Interviewer: The target is a cupin from Flavobacteriales, with this sequence: MSELENTTDNFKVGEQLVLENNEFKIWTIHLAAGESMPFHTHSKRYFWTALSAGKSISYYNDGSVLETQYEVNDVKYFSDLSDANFFTHNLENTGSTELIFMTVEFLKELDVENI

The starting minibinder is: MSEREELRRLIEMYEIVVALKAMYEAYVERFGGDGEAAKALRRALDRLERELAEAIERFLERIRRR

Designer: All structures and outcomes here are model predictions, and none has been checked by experiment.

Interviewer: The first step makes the binder substitutions A19S/L20K. What happens?

Designer: In the binder's first helix, Ala19 nestles among target Phe24, Phe47, Val104 and Phe106, and Leu20 also meets Phe47. Predicted affinity decreases sharply, and the variant cannot be placed reliably. A hydroxyl and a charge probably suit this nonpolar surface poorly, though their effects are not separated.

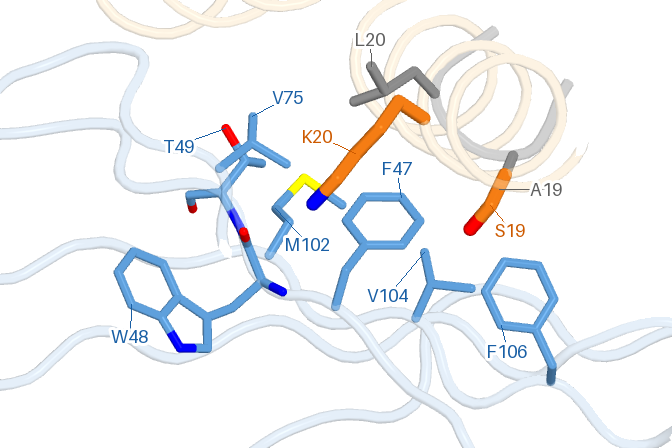
A19S/L20K is overlaid on the earlier pose, with old side chains gray, new ones orange and target residues, including Phe47, Val104 and Phe106, blue. The close-ups each come from a single predicted structure, whose polar contacts are dashed; some don't hold up in repeat predictions, and the text doesn't count them.

Interviewer: What about A37V/A40M?

Designer: Both alanines, in the second helix, rest against target Leu51. Predicted binding is reduced, with no dependable bound structure. The larger side chains may crowd that leucine.

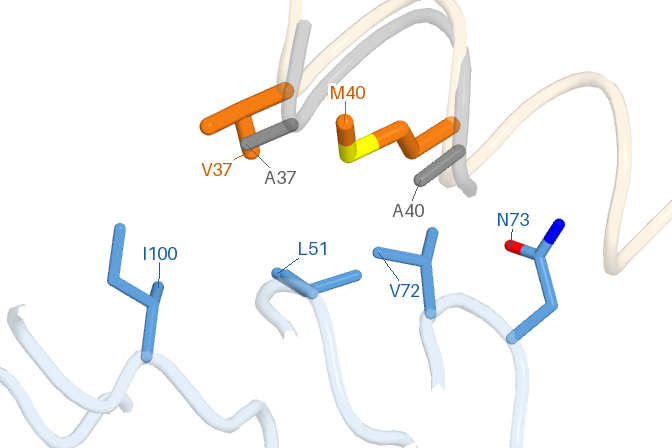
A37V/A40M is shown with target Leu51, Val72, Asn73 and Ile100.

Interviewer: And E12I/E15I?

Designer: Glu12 touches target Tyr77 and Leu110, while Glu15 forms a salt bridge with target Arg45 and meets Phe106 and Leu110. The pair is predicted to be very damaging, and its placement is uncertain. Isoleucine cannot pair with arginine's positive charge, which may be part of the cost.

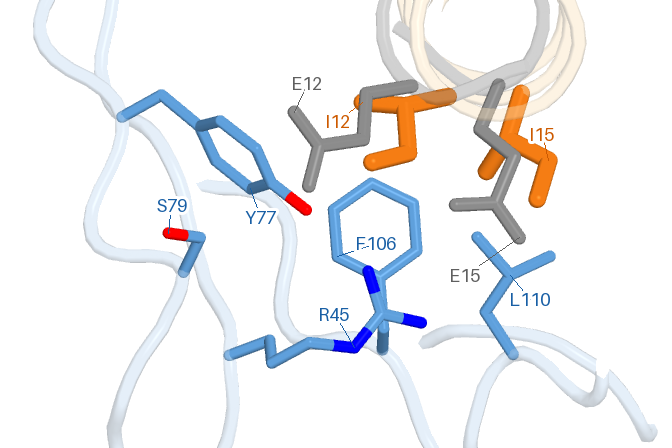
E12I/E15I appears beside target Arg45, Tyr77, Phe106 and Leu110.

Interviewer: How does R4Y/Y27D fare?

Designer: Arg4 only grazes target Val112 and Ile115, whereas Tyr27 lies against target Met102. This variant is predicted to bind far more weakly, with no trustworthy arrangement. A charge beside methionine could be unfavorable, but either substitution may contribute.

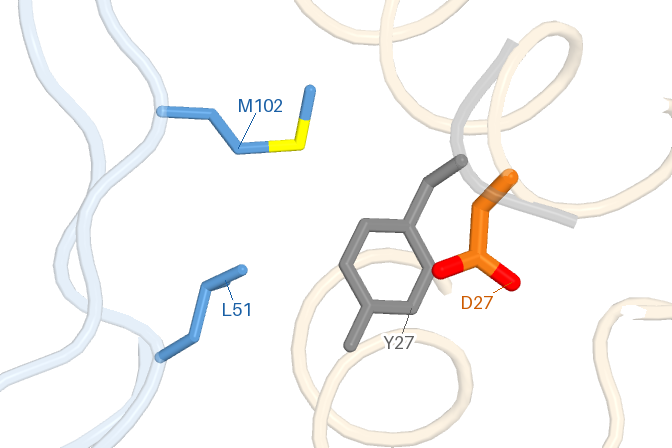
Y27D is overlaid on the earlier pose near target Leu51 and Met102.

Interviewer: What does L41F do?

Designer: Leu41, in the second helix, contacts target Leu51. The substitution is predicted to weaken binding. No reliable structure emerges, so a poor fit for the rigid ring is only a guess.

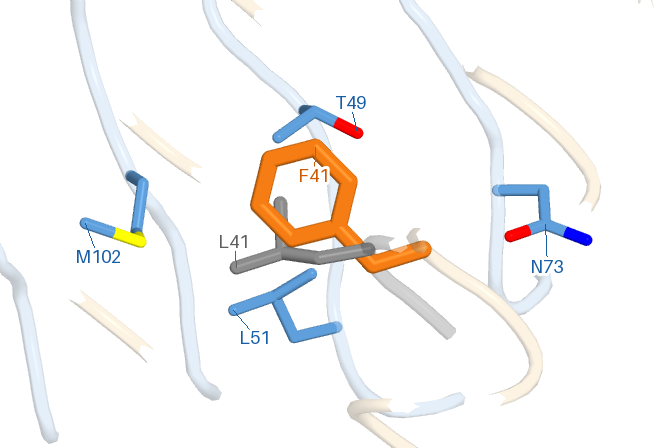
L41F is shown with target Thr49, Leu51, Asn73 and Met102.

Interviewer: What about E15D/A37H?

Designer: Still in the starting design, Glu15 pairs with target Arg45 and touches Phe106 and Leu110, and Ala37 meets target Leu51. Predicted affinity increases greatly, making this the best design so far. Asp15 keeps the salt bridge and Phe106 but leaves Leu110, while His37 adds target Ile100. Binder Leu41 gains target Thr49 and Met102, binder Arg47 gains a hydrogen bond to target Asn73, and binder Met23 leaves Thr49. The shorter acid, the larger histidine or both may seat the helices better.

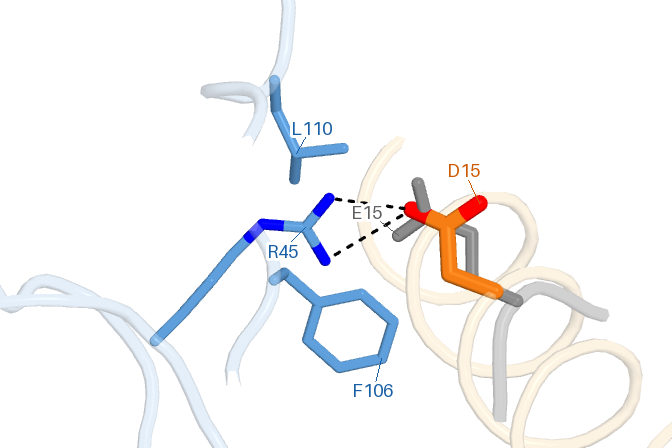
E15D appears with target Arg45, Phe106 and Leu110.

Interviewer: From that design, what does L41F/A44I do?

Designer: Leu41 now touches target Thr49, Leu51 and Met102, and Ala44 meets target Asn73. Predicted binding is greatly reduced. Phe41 loses Thr49, and although Ile44 adds target Val75, binder Ala40 leaves Leu51 and binder Arg47 loses a hydrogen bond to Asn73. The extra bulk may displace the second helix.

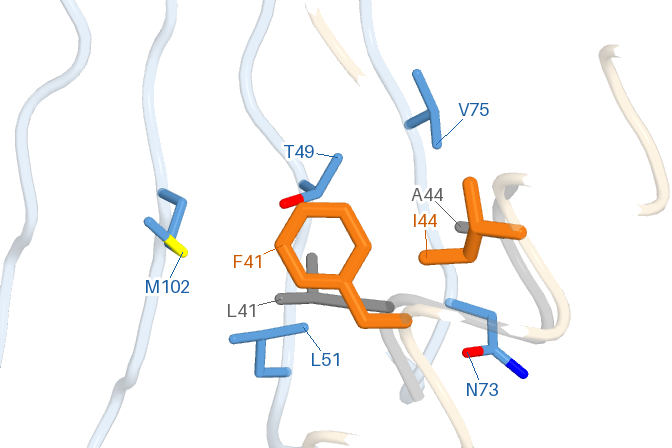
L41F/A44I is shown among target Thr49, Leu51, Asn73, Val75 and Met102.

Interviewer: And R8A/A40Y?

Designer: Arg8 makes a salt bridge with target Asp80 and lies along Leu110 and Val112, while Ala40 touches target Leu51. This step is predicted to be strongly damaging. Ala8 retains only Val112. Tyr40 adds target Val72, but its neighbors lose contacts with target Thr49 and Asn73. Both the missing charge pair and crowding could matter.

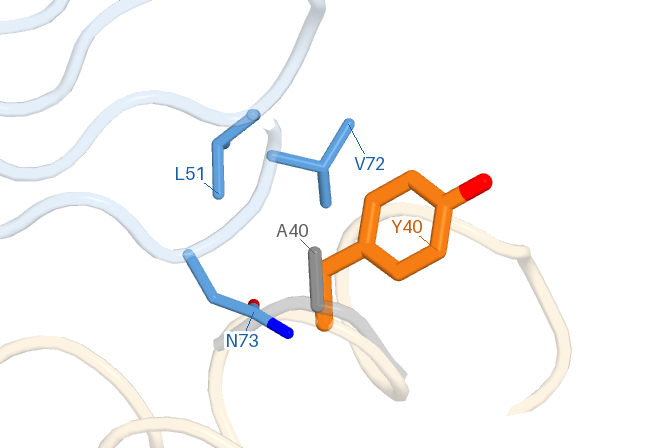
A40Y appears beside target Leu51, Val72 and Asn73.

Interviewer: What happens with A19G?

Designer: Ala19 points its methyl group at target Phe24, Phe47, Val104 and Phe106. Predicted affinity decreases. Gly19 merely brushes target Ile26, Phe47 and Val104, and contacts shift along both helices. Glycine probably leaves a hollow, and it also tends to destabilize helices.

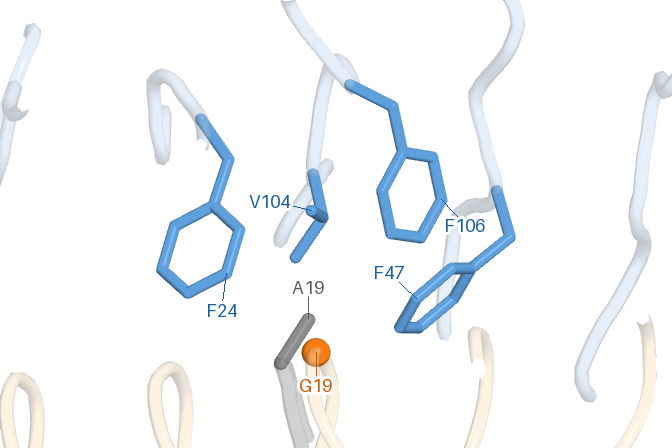
A19G is shown with target Phe24, Phe47, Val104 and Phe106.

Interviewer: How about A19L/R43Q?

Designer: Ala19 occupies that same aromatic cluster, and Arg43 leans on target Asn73. The variant is predicted to bind much more weakly and has no convincing placement. Leucine may overfill a space suited to a methyl group, although R43Q could share the blame.

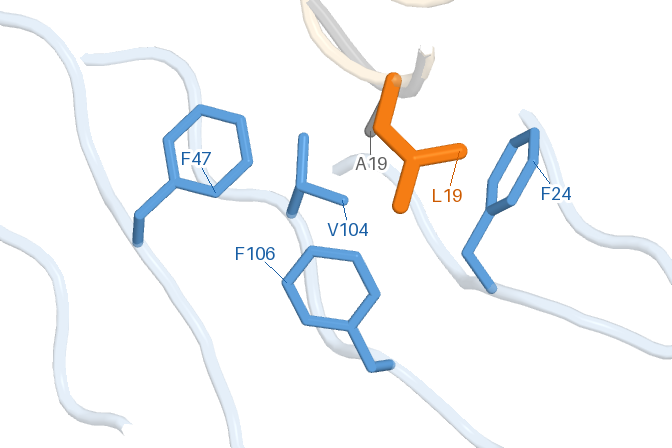
A19L appears among target Phe24, Phe47, Val104 and Phe106.

Interviewer: And A22V/R43Y?

Designer: Ala22 touches target Phe24, and Arg43 touches target Asn73. Together the substitutions are predicted to weaken binding substantially. Val22 adds target Leu19, while Tyr43 hardly reaches Asn73. These modest contact changes do not readily explain so large a loss.

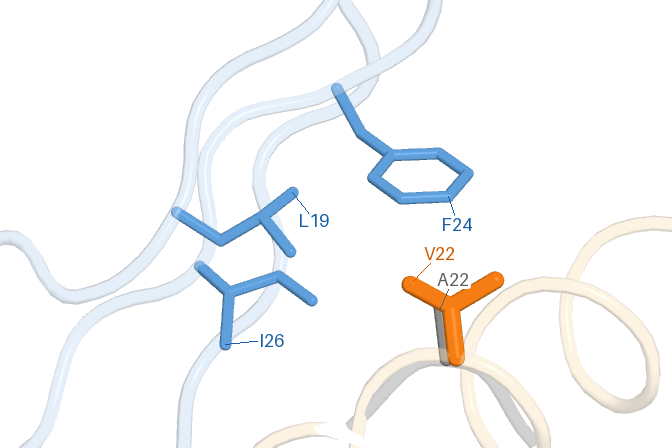
A22V is shown beside target Leu19, Phe24 and Ile26.

Interviewer: What does I11L do?

Designer: Ile11, in the first helix, lies against the target's loop residues Leu110 and Ile115. The substitution is predicted to be tolerated, with no clear gain, so it is not carried forward. Leucine keeps both contacts, suggesting that either nonpolar shape serves.

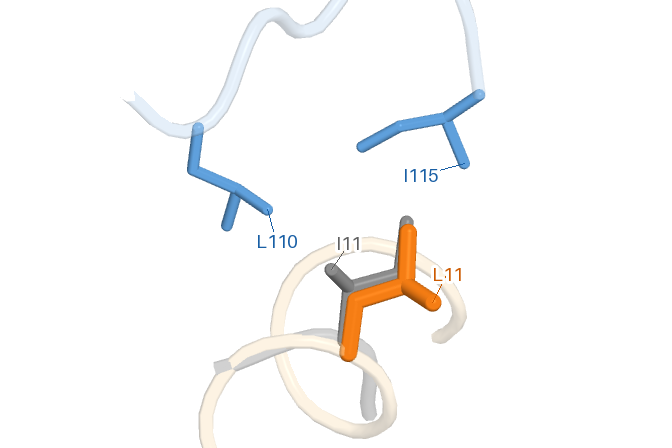
I11L appears with target Leu110 and Ile115.

Interviewer: What about A26L?

Designer: Ala26, late in the first helix, scarcely reaches target Leu19. Predicted binding is improved, and this becomes the best design so far. Leu26 settles against the target's strand residues Val18 and Leu19. Covering that nonpolar patch apparently outweighs the contacts lost by binder Tyr27, His37 and Ala40 with target Met102, Ile100 and Leu51, respectively.

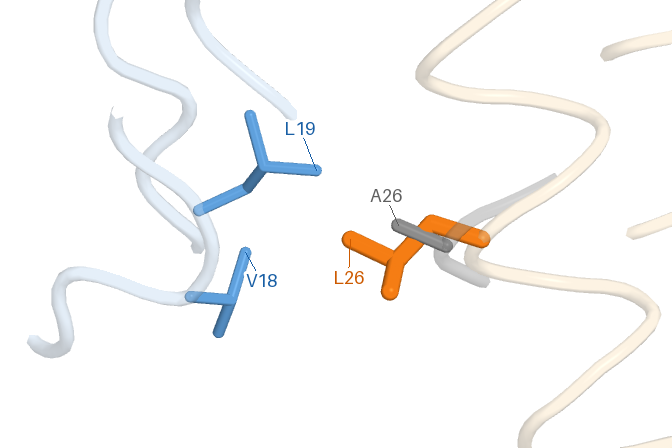
A26L is shown beside target Val18 and Leu19.

Interviewer: With Leu26 in place, how does R4K fare?

Designer: Arg4 only skims target Val112 and Glu113. Predicted binding is essentially unchanged, and arginine stays. Lysine skims the same residues, though binder Ile11 loses target Ile115. Exchanging positive side chains at the rim probably matters little.

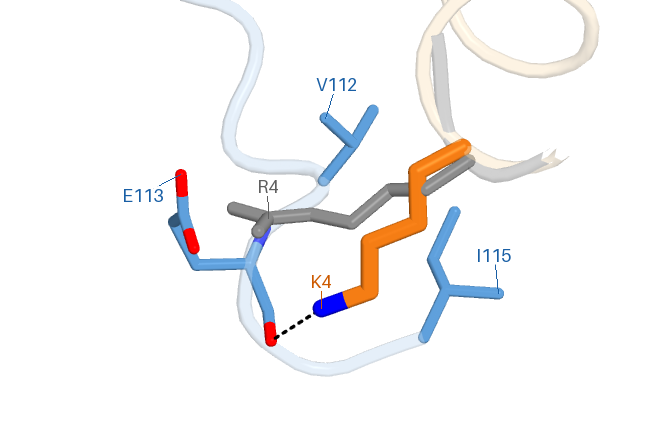
R4K appears near target Val112, Glu113 and Ile115.

Interviewer: And L7K/I11L?

Designer: Both original residues touch target Ile115, and Ile11 also meets target Leu110. The pair is predicted to be tolerated, but is not kept. Lys7 holds on to Ile115 and hydrogen-bonds to its backbone, while Leu11 trades Leu110 for target Val112. Binder Glu12 loses its hydrogen bond to target Tyr77, so gains and losses may cancel.

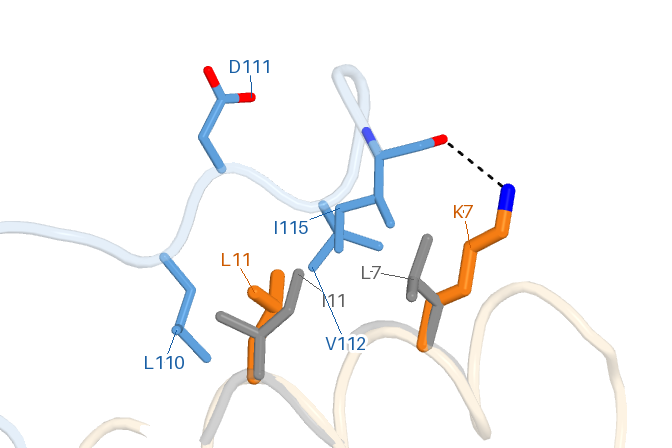
L7K/I11L is shown with target Leu110, Asp111, Val112 and Ile115.

Interviewer: What happens with L7K/A19G?

Designer: Leu7 meets target Ile115, and Ala19 sits in the target's phenylalanine cluster. Predicted affinity decreases steeply. Lys7 retains Ile115, but Gly19 only grazes target Phe47 and Val104. Binder Arg8 and Glu12 also lose their polar links to target Asp80 and Tyr77. Glycine is the likelier cause, since it is predicted to be damaging alone, though the loss here is larger.

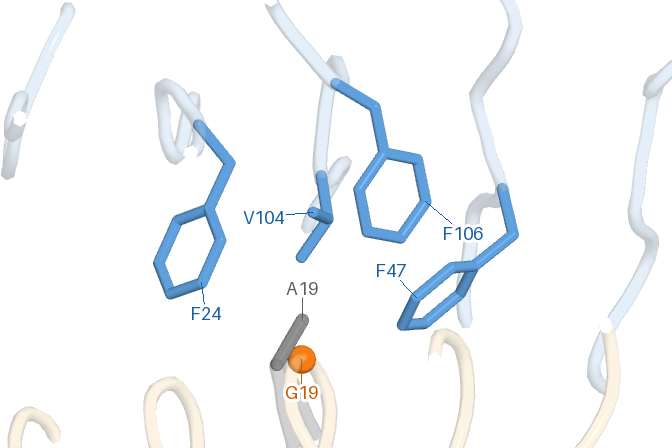
A19G appears beside target Phe24, Phe47, Val104 and Phe106.

Interviewer: How about F31Y/G35H?

Designer: Neither Phe31, in the first helix, nor Gly35, in the connecting loop, touches the target consistently. The variant is predicted to bind more weakly. The new residues make no lasting contact either, but binder Leu26 loses target Leu19 and binder His37 regains target Ile100. The effect may be indirect, perhaps through a turn that favors glycine's flexibility.

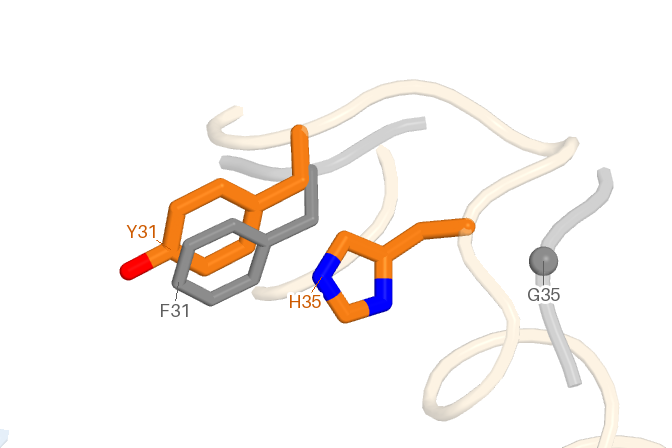
F31Y/G35H is shown with no target residue close enough to draw.

Interviewer: What does D15E/H37A do?

Designer: Asp15 pairs with target Arg45 and touches Phe106, while His37 rests on target Leu51. Restoring the starting residues is predicted to be highly damaging. Glu15 and Ala37 keep those partners, but binder Leu7 loses target Ile115 and binder Arg8 loses its salt bridge to target Asp80, while binder Arg30 gains target Val18. The first helix may sit differently. This supports the value of Asp15 and His37 together without showing which matters more.

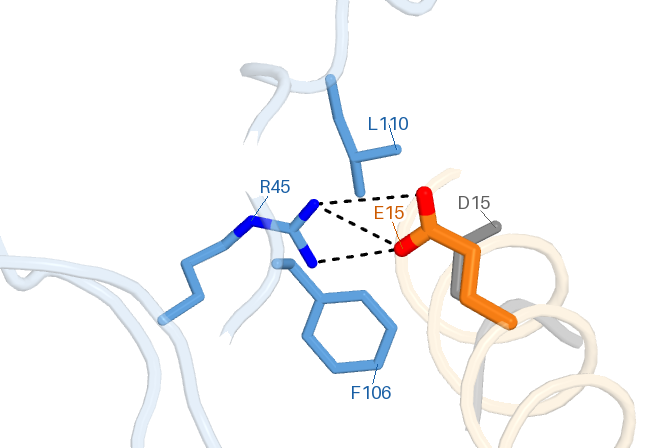
D15E appears with target Arg45, Phe106 and Leu110.

Interviewer: And R8L/A40H?

Designer: Arg8 pairs with target Asp80 and contacts Leu110 and Val112, while Ala40 just brushes target Leu51, Val72 and Asn73. Predicted binding is sharply reduced. Leu8 adds target Ile115 but gives up the salt bridge. His40 presses on the residues alanine brushed, while binder Leu41 loses target Thr49 and binder Arg47 loses a hydrogen bond to Asn73. As with R8A/A40Y, lost charge and added bulk are both plausible causes.

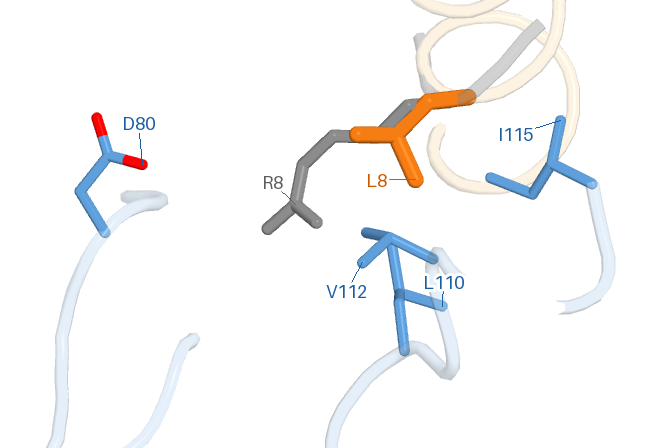
R8L is shown with target Asp80, Leu110, Val112 and Ile115.

Interviewer: Which design is best overall?

Designer: The one carrying E15D/A26L/A37H, which is predicted to bind far more tightly than the start, with a confidently modelled interface. Its sequence is: MSEREELRRLIEMYDIVVALKAMYELYVERFGGDGEHAKALRRALDRLERELAEAIERFLERIRRR

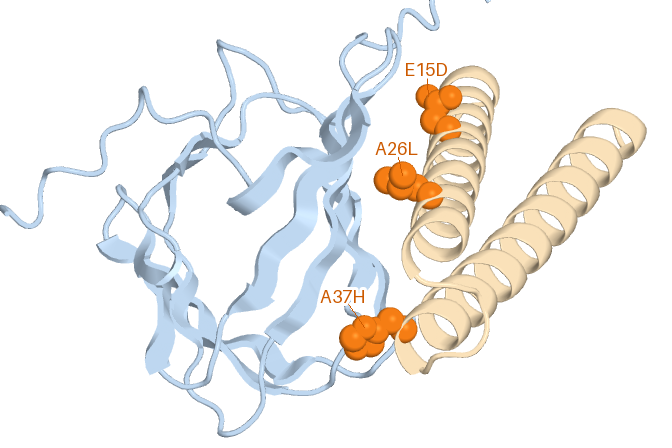
The final complex shows the target in pale blue and the binder in pale orange, with the E15D/A26L/A37H side chains as orange spheres.

Interviewer: What does this target want from a binder?

Designer: The predictions favor a nonpolar helix face against the target's strands. Binder Ile16, Ala19, Leu20, Ala22 and Met23 cover the patch around target Phe24, Phe47, Met102 and Phe106. Alanine does best of the residues tried at binder position 19, whereas position 26 benefits from a leucine that reaches target Val18 and Leu19.

Beside that core, the favored design pairs binder Asp15 with target Arg45, binder Arg8 with target Asp80, and binder Glu12 with target Tyr77. Its second helix sets His37 and Leu41 against target Leu51, and its Arg47 hydrogen-bonds to target Asn73. Binder positions 4, 7 and 11 appear more forgiving.

The predictions disfavor glycine at binder position 19 and phenylalanine at 41. From paired substitutions, and so less certainly, they also argue against putting charges on the nonpolar face, removing the salt bridges, enlarging positions 19, 22, 40 or 44, and replacing binder Arg43 or the loop's Gly35.